# Antibody swaps against a WYL domain-containing protein

The target was a WYL domain-containing protein from Crateriforma.

Target sequence: MTERELKRMRSLLMKASDPDRYAARIQYIDADGKVTDRIISPIRMTTPTTVRALCLQREEVRQFRLASIRTIELVPAHEVTMGRESEW

Starting antibody Fv, numbered sequentially along each chain: VH: QVQLQQSGPEVVKPGASVKMSCKASGYTFTDRKIHWVRQKPGQGLDWIGYIFPEDGKTDYDEKFKGKATLTSDTSTSTAYMELSSLRSEDTAVYYCARSRSGIKGIGTLAYWGQGTLVTVSS VL: DIVMTQSPDSLAVSLGERVTMNCKSSQSLDEHFLKGSLLAWYQQKPGQSPKLLIYWGSNRASGVPDRFSGSGSGTDFTLTISSVQAEDVAVYYCQQFDSGITFGGGTKLEIK

The predicted pose of the binder on its target:
Amino acid sequence: MTERELKRMRSLLMKASDPDRYAARIQYIDADGKVTDRIISPIRMTTPTTVRALCLQREEVRQFRLASIRTIELVPAHEVTMGRESEW
Amino acid sequence: QVQLQQSGPEVVKPGASVKMSCKASGYTFTDRKIHWVRQKPGQGLDWIGYIFPEDGKTDYDEKFKGKATLTSDTSTSTAYMELSSLRSEDTAVYYCARSRSGIKGIGTLAYWGQGTLVTVSS
Amino acid sequence: DIVMTQSPDSLAVSLGERVTMNCKSSQSLDEHFLKGSLLAWYQQKPGQSPKLLIYWGSNRASGVPDRFSGSGSGTDFTLTISSVQAEDVAVYYCQQFDSGITFGGGTKLEIK
């Protein structure tokens, strides 16, 4: 992963860390080599190349290696952060 | 509306096992973890663990490993907890609970069952 | 393991008084990105199940009166009730969810 790619990734993660504005939708390569789709809310960088985030799919805090993120895009917070409880 | 309905109280002897239930309604059962929490008489809340019905994955607080076993039945939307080798100090109310959906719900327990009282008496 | 320590164990106040109670974590729950802490507060009235009051350190859950507020950061957190009402008699618990789930020991609130 190039330094330019890392810098871009960190910039998007910083924007996604404001839970009132954004979350991040990522394609993530897990330990088994499978590509998984995740919605995350970044908490903090644990190293220059790893981020700790709330993961919607696992309902928990998870650690993500930046090198294992294939794609990242910002998602408006209102689509994901409050969930479906208003419908019940 | 989301509801978690727990099974009724149990009185058991030391050394026995008990299996209690938490029936979920008002949502898609496989979408959310069910957490279990113990409260001994006059004491605070102890997180026991969770089951994620979507894939059956469980996790337990260390002090409940070997004591508690969490399972679920997706066909009946019911989570279960079995407590083994019961002792008098296991007398408590046992709650099931669930978070709200969405990122802002993660880790926070918004929906609670009414609790199941387990009394271990010699 | 993250240990959550609440203080005081109990307190008694007059109706309308301002109350603060404290929660301390053994590790920081702060996030430099997320404007909130991985911490929740619960109210448990006598004979009832716990009720979520505050999520992410300072956000009131739906239906929670404005007199309840959460604050703090890092390892030190506070629940404040600005003007105590009779129905606020309860035990209050803090809870972290950064690594697993851990509750504090609780603070019992009584009316004089």

Every structure and change in binding described here was computed, not measured.

## Around target Ile43 and Glu59

The first design combined light-chain E31N, H32Y, L34G and N59R. Glu31 and His32 had grazed target Ile43, Leu34 had brushed target Ser17 and Pro19, and Asn59 had made no lasting contact. Predicted affinity rose, and all four swaps were kept. Asn31 packed against target Ile43, Tyr32 formed a backbone hydrogen bond with Ile43 and lay against target Arg44, and Arg59 paired with target Asp20. Closer packing may have helped, but no single swap could be credited.

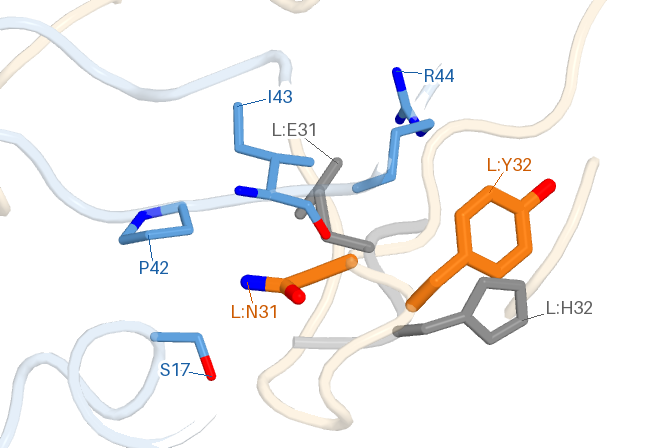
Light-chain H32Y and E31N near target Ser17, Ile43 and Arg44, with old side chains gray, new ones orange and target residues blue. Only one of the repeated predictions is pictured each time, with dashes for its possible hydrogen bonds; some don't hold up in repeat predictions, and the text doesn't count them.

Next came heavy-chain G26R, D31P, K33R and I106Y. Gly26 had been free of the target, Asp31 and Lys33 had formed salt bridges with target Arg84 and Glu60 respectively, and Ile106 had touched target Leu54, Glu59 and Glu60. This design was predicted to bind worse and was dropped. Arg26, Pro31 and Tyr106 reached target Trp88, Gly83 and Val61 respectively, but both salt bridges disappeared and heavy-chain Ile103 left target Ile39 through Ser41. Those losses probably outweighed the new packing.

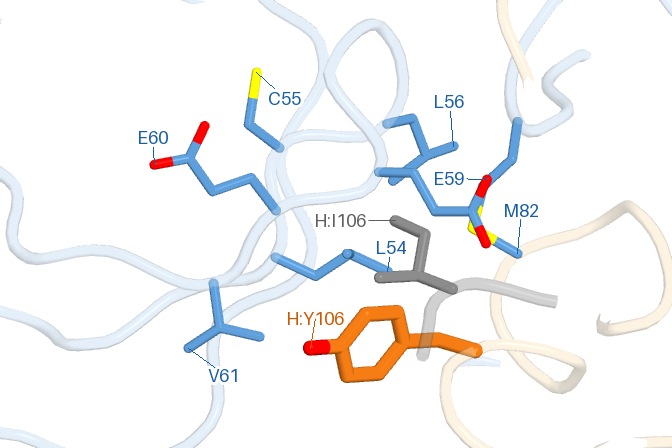
Heavy-chain I106Y with target Leu54, Glu59, Val61 and Met82.

Heavy-chain F52N was tried with light-chain N31P, Y32H and R59N, replacing residues that had contacted target Arg58, Ile43, Arg44 and Asp20 respectively. Predicted affinity held level, so the first design remained the best design so far. Pro31 and His32 preserved their predecessors' contacts, while Asn52 and Asn59 lost theirs. Neither the tyrosine ring nor the Asp20 salt bridge therefore seemed essential to the earlier gain.

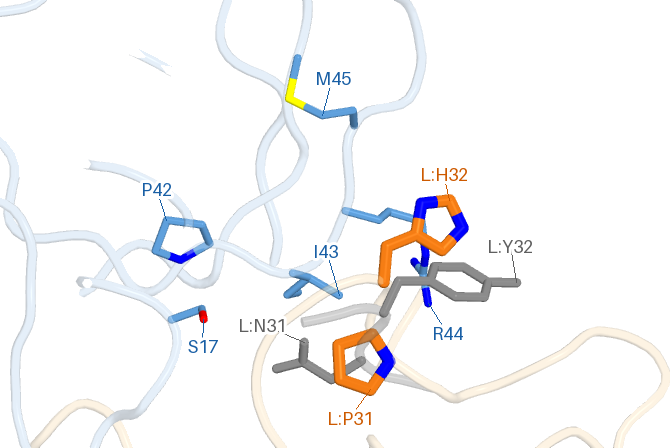
Light-chain Y32H and N31P beside target Pro42, Ile43 and Arg44.

In heavy-chain R98N with G102R, the original Arg98 had paired with target Glu87, and Gly102 had skimmed target Leu56, Val80 and Thr81. Predicted affinity fell sharply, and both swaps were discarded. Asn98 lost contact, while Arg102 leaned on target Thr81. The cause could have been the missing salt bridge, a bulky residue where the loop needed glycine's flexibility, or both.

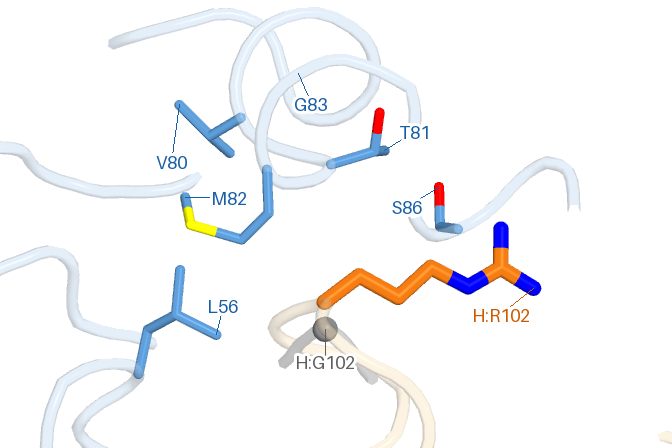
Heavy-chain G102R near target Leu56, Val80 and Thr81.

Heavy-chain K33N and H35N followed. Lys33 had hydrogen-bonded to the backbone of target Arg58 and Glu59 besides pairing with Glu60, and His35 had just reached Glu59. Predicted binding was about the same, and neither swap was kept. Asn35 lost contact and Asn33 gave up the salt bridge, but its remaining hydrogen bonds to Arg58 and Glu59 apparently sufficed.

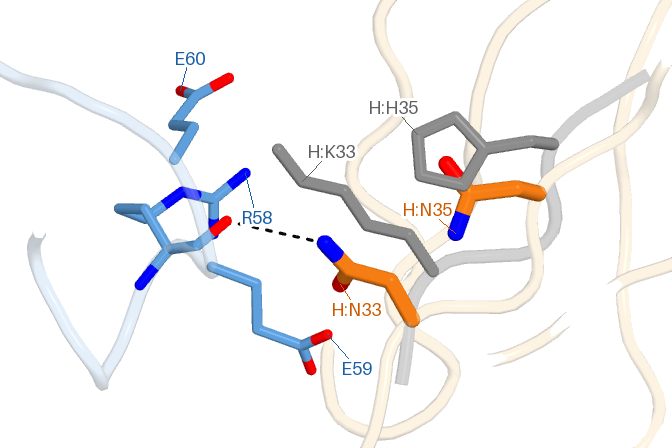
Heavy-chain K33N and H35N facing target Arg58, Glu59 and Glu60.

Another design joined heavy-chain T30V, at a position out of contact, to light-chain D30N, F33Q and D98E. Asp30's backbone had bonded to target Arg44, Phe33 had rested on target Met14, Ser17, Pro42 and Ile43, and Asp98 had paired with target Arg44 and Arg52. With predicted affinity little changed, the design was set aside. Asn30 lost its bond, but Glu98 kept the salt bridges, and Gln33 hydrogen-bonded to Ser17 and the Met14 backbone, perhaps offsetting lost aromatic packing.

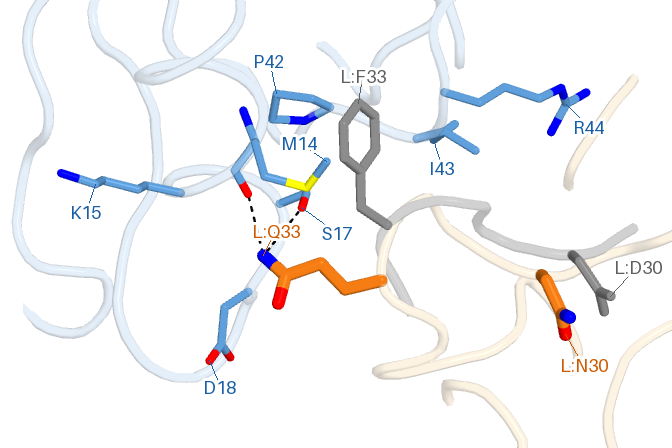
Light-chain F33Q and D30N with target Met14, Ser17, Ile43 and Arg44.

Heavy-chain F52L, made alone, replaced the ring lying against target Arg58. It was predicted to bind much like the best design so far and was not adopted. Leu52 made no stable contact, suggesting that the ring's packing had contributed little.

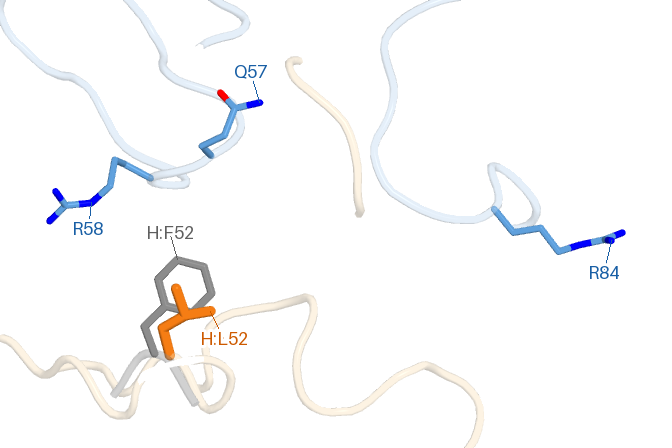
Heavy-chain F52L near target Gln57, Arg58 and Arg84.

Heavy-chain T30D, Y50R and Y111W came with light-chain K35R. Thr30 had been out of contact, Tyr50 had hydrogen-bonded to target Glu60, Tyr111 had grazed target Glu87, and Lys35 had lain along target Asp18 and Pro19. Predicted affinity hardly moved, and nothing was carried forward. Arg50 formed a salt bridge with Glu60, while the other new residues made no lasting contact. Heavy-chain Asp59 also sat close to Glu60, so repulsion may have offset the new pairing.

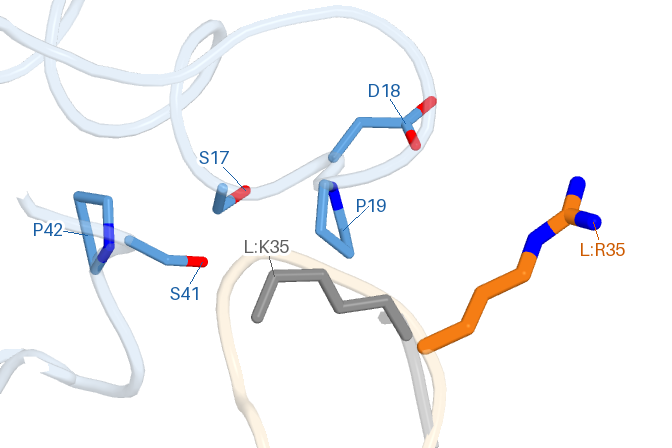
Light-chain K35R beside target Ser17, Asp18 and Pro19.

## The strand surface and the Pro19 loop

Heavy-chain I103Y was paired with Y111I. Ile103 had nestled against target Ile39, Ile40, Ser41, Leu54 and Leu56, whereas Tyr111 had only brushed target Glu87. Predicted affinity fell, and the pair was rejected. Ile111 made no contact, and Tyr103 shifted toward target Pro19, Ala23 and Ala77, leaving Ile39, Ile40 and Leu54. Salt bridges to target Glu60 and Glu87 also broke. The larger, more polar ring plausibly fitted this hydrophobic surface less well.

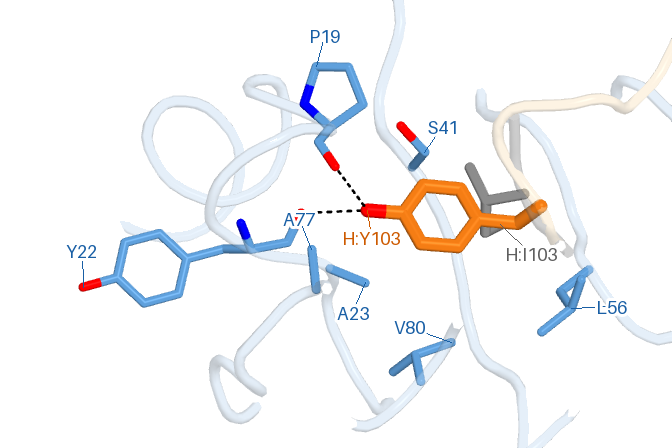
Heavy-chain I103Y among target Pro19, Tyr22, Ala23, Ser41 and Leu56.

Light-chain S28T added a methyl group to a residue with no steady partner. Predicted binding stayed level, and serine was retained. Thr28 only skimmed target Arg44, probably too lightly to matter.

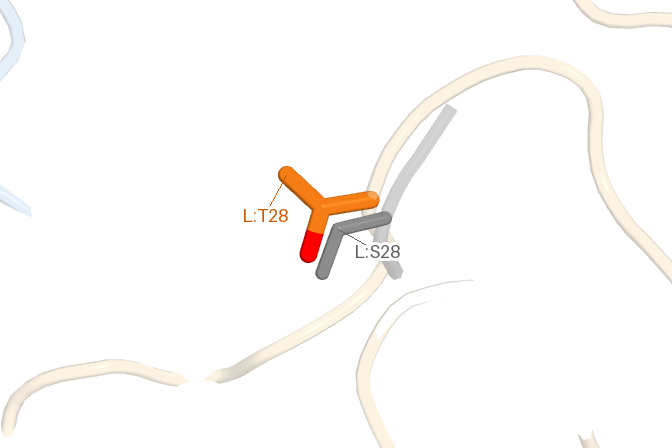
Light-chain S28T, with no target residue near enough to draw.

Light-chain G36A also added a methyl group where there had been no steady contact. This design was predicted to bind better and became the best design so far. Ala36 packed against target Pro19, and light-chain Asn31 gained a hydrogen bond to the backbone of target Ser17, although heavy-chain Lys104 lost its salt bridge to target Asp20. Alanine likely filled a small gap beside the proline ring and may also have stiffened the antibody loop.

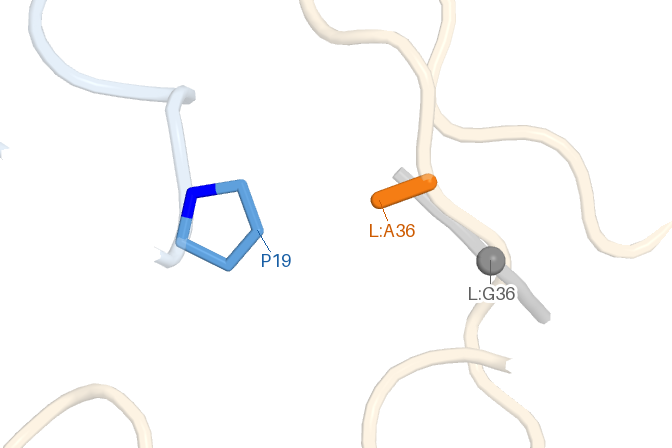
Light-chain G36A next to target Pro19.

Light-chain Y55V changed a framework tyrosine that had not engaged the target. Predicted affinity was essentially unchanged, and the swap was left behind. Val55 touched Trp88, the target's terminal residue, which may have been too mobile to offer much.

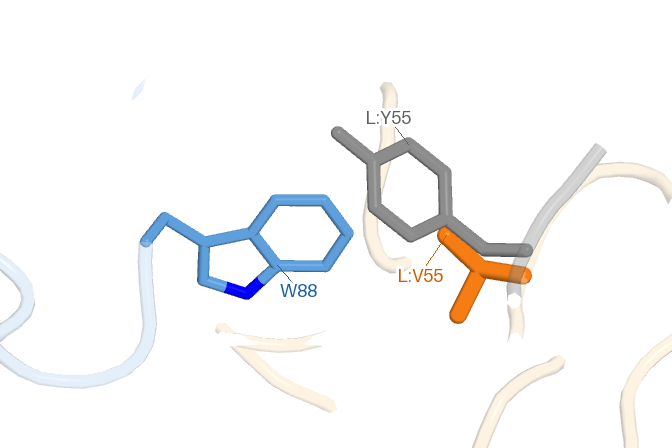
Light-chain Y55V with target Trp88.

Heavy-chain K33N then returned alongside I103F. Lys33 had engaged target Arg58 through Glu60, and Ile103 had covered the patch around target Ile39, Leu54 and Leu56. The prediction was for worse binding, so both original residues stayed. Asn33 again lost the salt bridge, while Phe103 kept most of the packing and added target Ala23 and Thr81. Because K33N had been tolerated earlier, suspicion fell on the ring, though it was never tested alone and its contacts showed no clear defect.

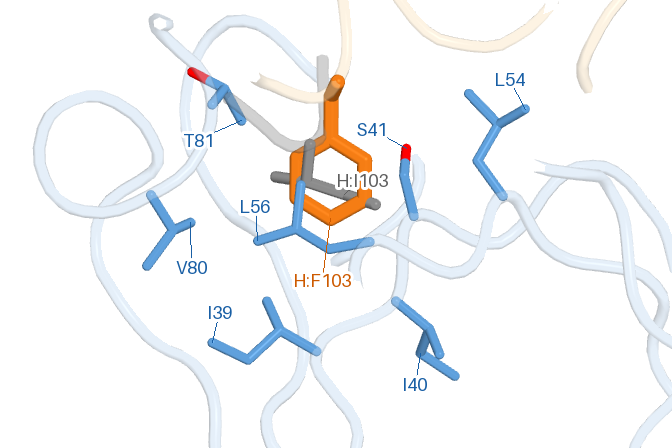
Heavy-chain I103F against target Ile39, Ile40, Ser41, Leu54 and Leu56.

## Target Arg52 and the C-terminal tail

Light-chain S99E replaced a serine that had lightly touched target Arg52. Predicted affinity stayed about level, and the swap was not kept. Despite its complementary charge, Glu99 also only grazed Arg52, forming no salt bridge.

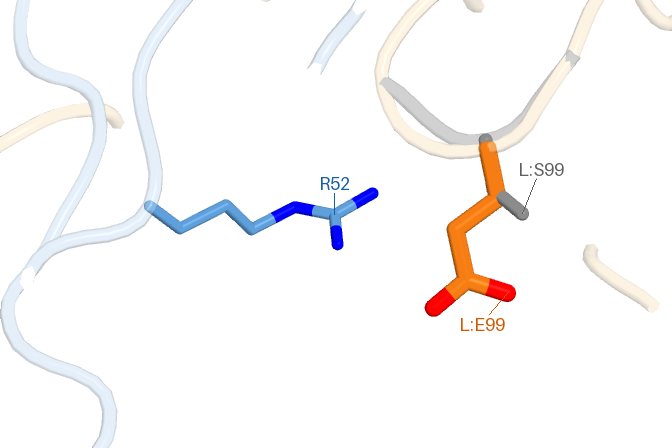
Light-chain S99E near target Arg52.

Heavy-chain T108Q and Y111K were made together. Thr108 had been out of contact, while Tyr111, in the best design so far, had packed against target Glu87 and hydrogen-bonded to it. Predicted affinity rose, and both swaps were kept. Neither new residue contacted the target steadily, though heavy-chain Ser101 now touched target Trp88, and light-chain Tyr32 reached target Leu13 and Met45. Direct contacts did not explain the gain; a shifted loop or longer-range attraction to the acidic tail was possible.

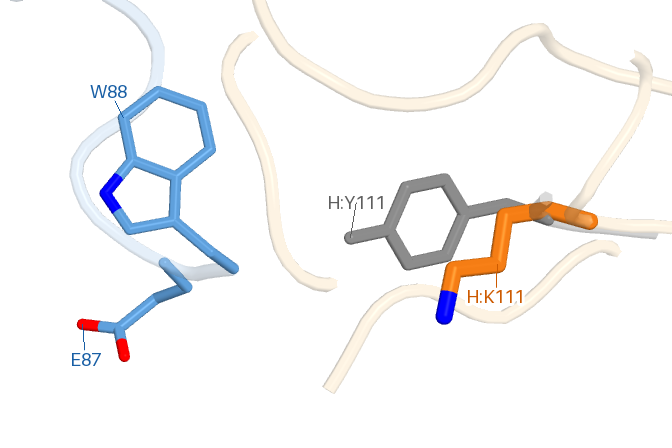
Heavy-chain Y111K near target Glu87 and Trp88.

## The whole interface

That design was the best overall, carrying light-chain E31N, H32Y, L34G, G36A and N59R with heavy-chain T108Q and Y111K. It was predicted to bind far better than the start, and its interface was modelled with confidence.

Final sequence: VH: QVQLQQSGPEVVKPGASVKMSCKASGYTFTDRKIHWVRQKPGQGLDWIGYIFPEDGKTDYDEKFKGKATLTSDTSTSTAYMELSSLRSEDTAVYYCARSRSGIKGIGQLAKWGQGTLVTVSS VL: DIVMTQSPDSLAVSLGERVTMNCKSSQSLDNYFGKASLLAWYQQKPGQSPKLLIYWGSRRASGVPDRFSGSGSGTDFTLTISSVQAEDVAVYYCQQFDSGITFGGGTKLEIK

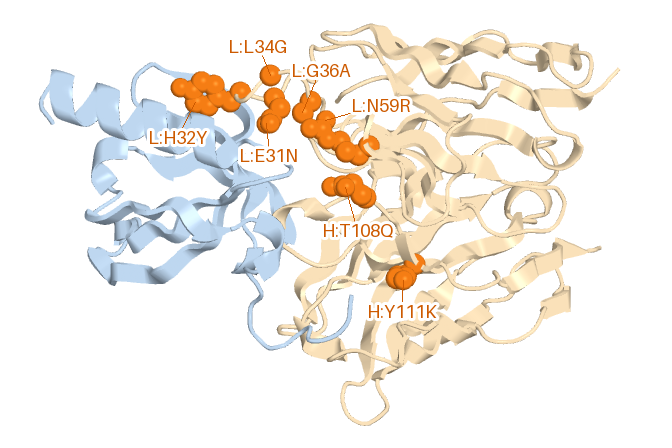
The final complex, with the target pale blue, the antibody pale orange and side chains differing from the start as orange spheres.

The predictions favored an aliphatic core, with heavy-chain Ile103 and Ile106 on the surface around target Leu54. Complementary charges surrounded it: heavy-chain Arg32, Lys33 and Arg98 faced target Glu59, Glu60 and Glu85, heavy-chain Glu54 and Asp55 faced target Arg58, and an acid at light-chain position 98 met target Arg44 and Arg52. Light-chain position 32 supplied a backbone bond to target Ile43, and the only gain isolated to a single swap came from a small side chain, light-chain Ala36, against target Pro19.

The predictions tolerated changes at heavy-chain position 52 and light-chain positions 28, 55 and 99. They disfavored designs with aromatic rings at heavy-chain 103 or 106 and, most strongly, the combination of heavy-chain R98N and G102R, although none of those swaps was tested alone.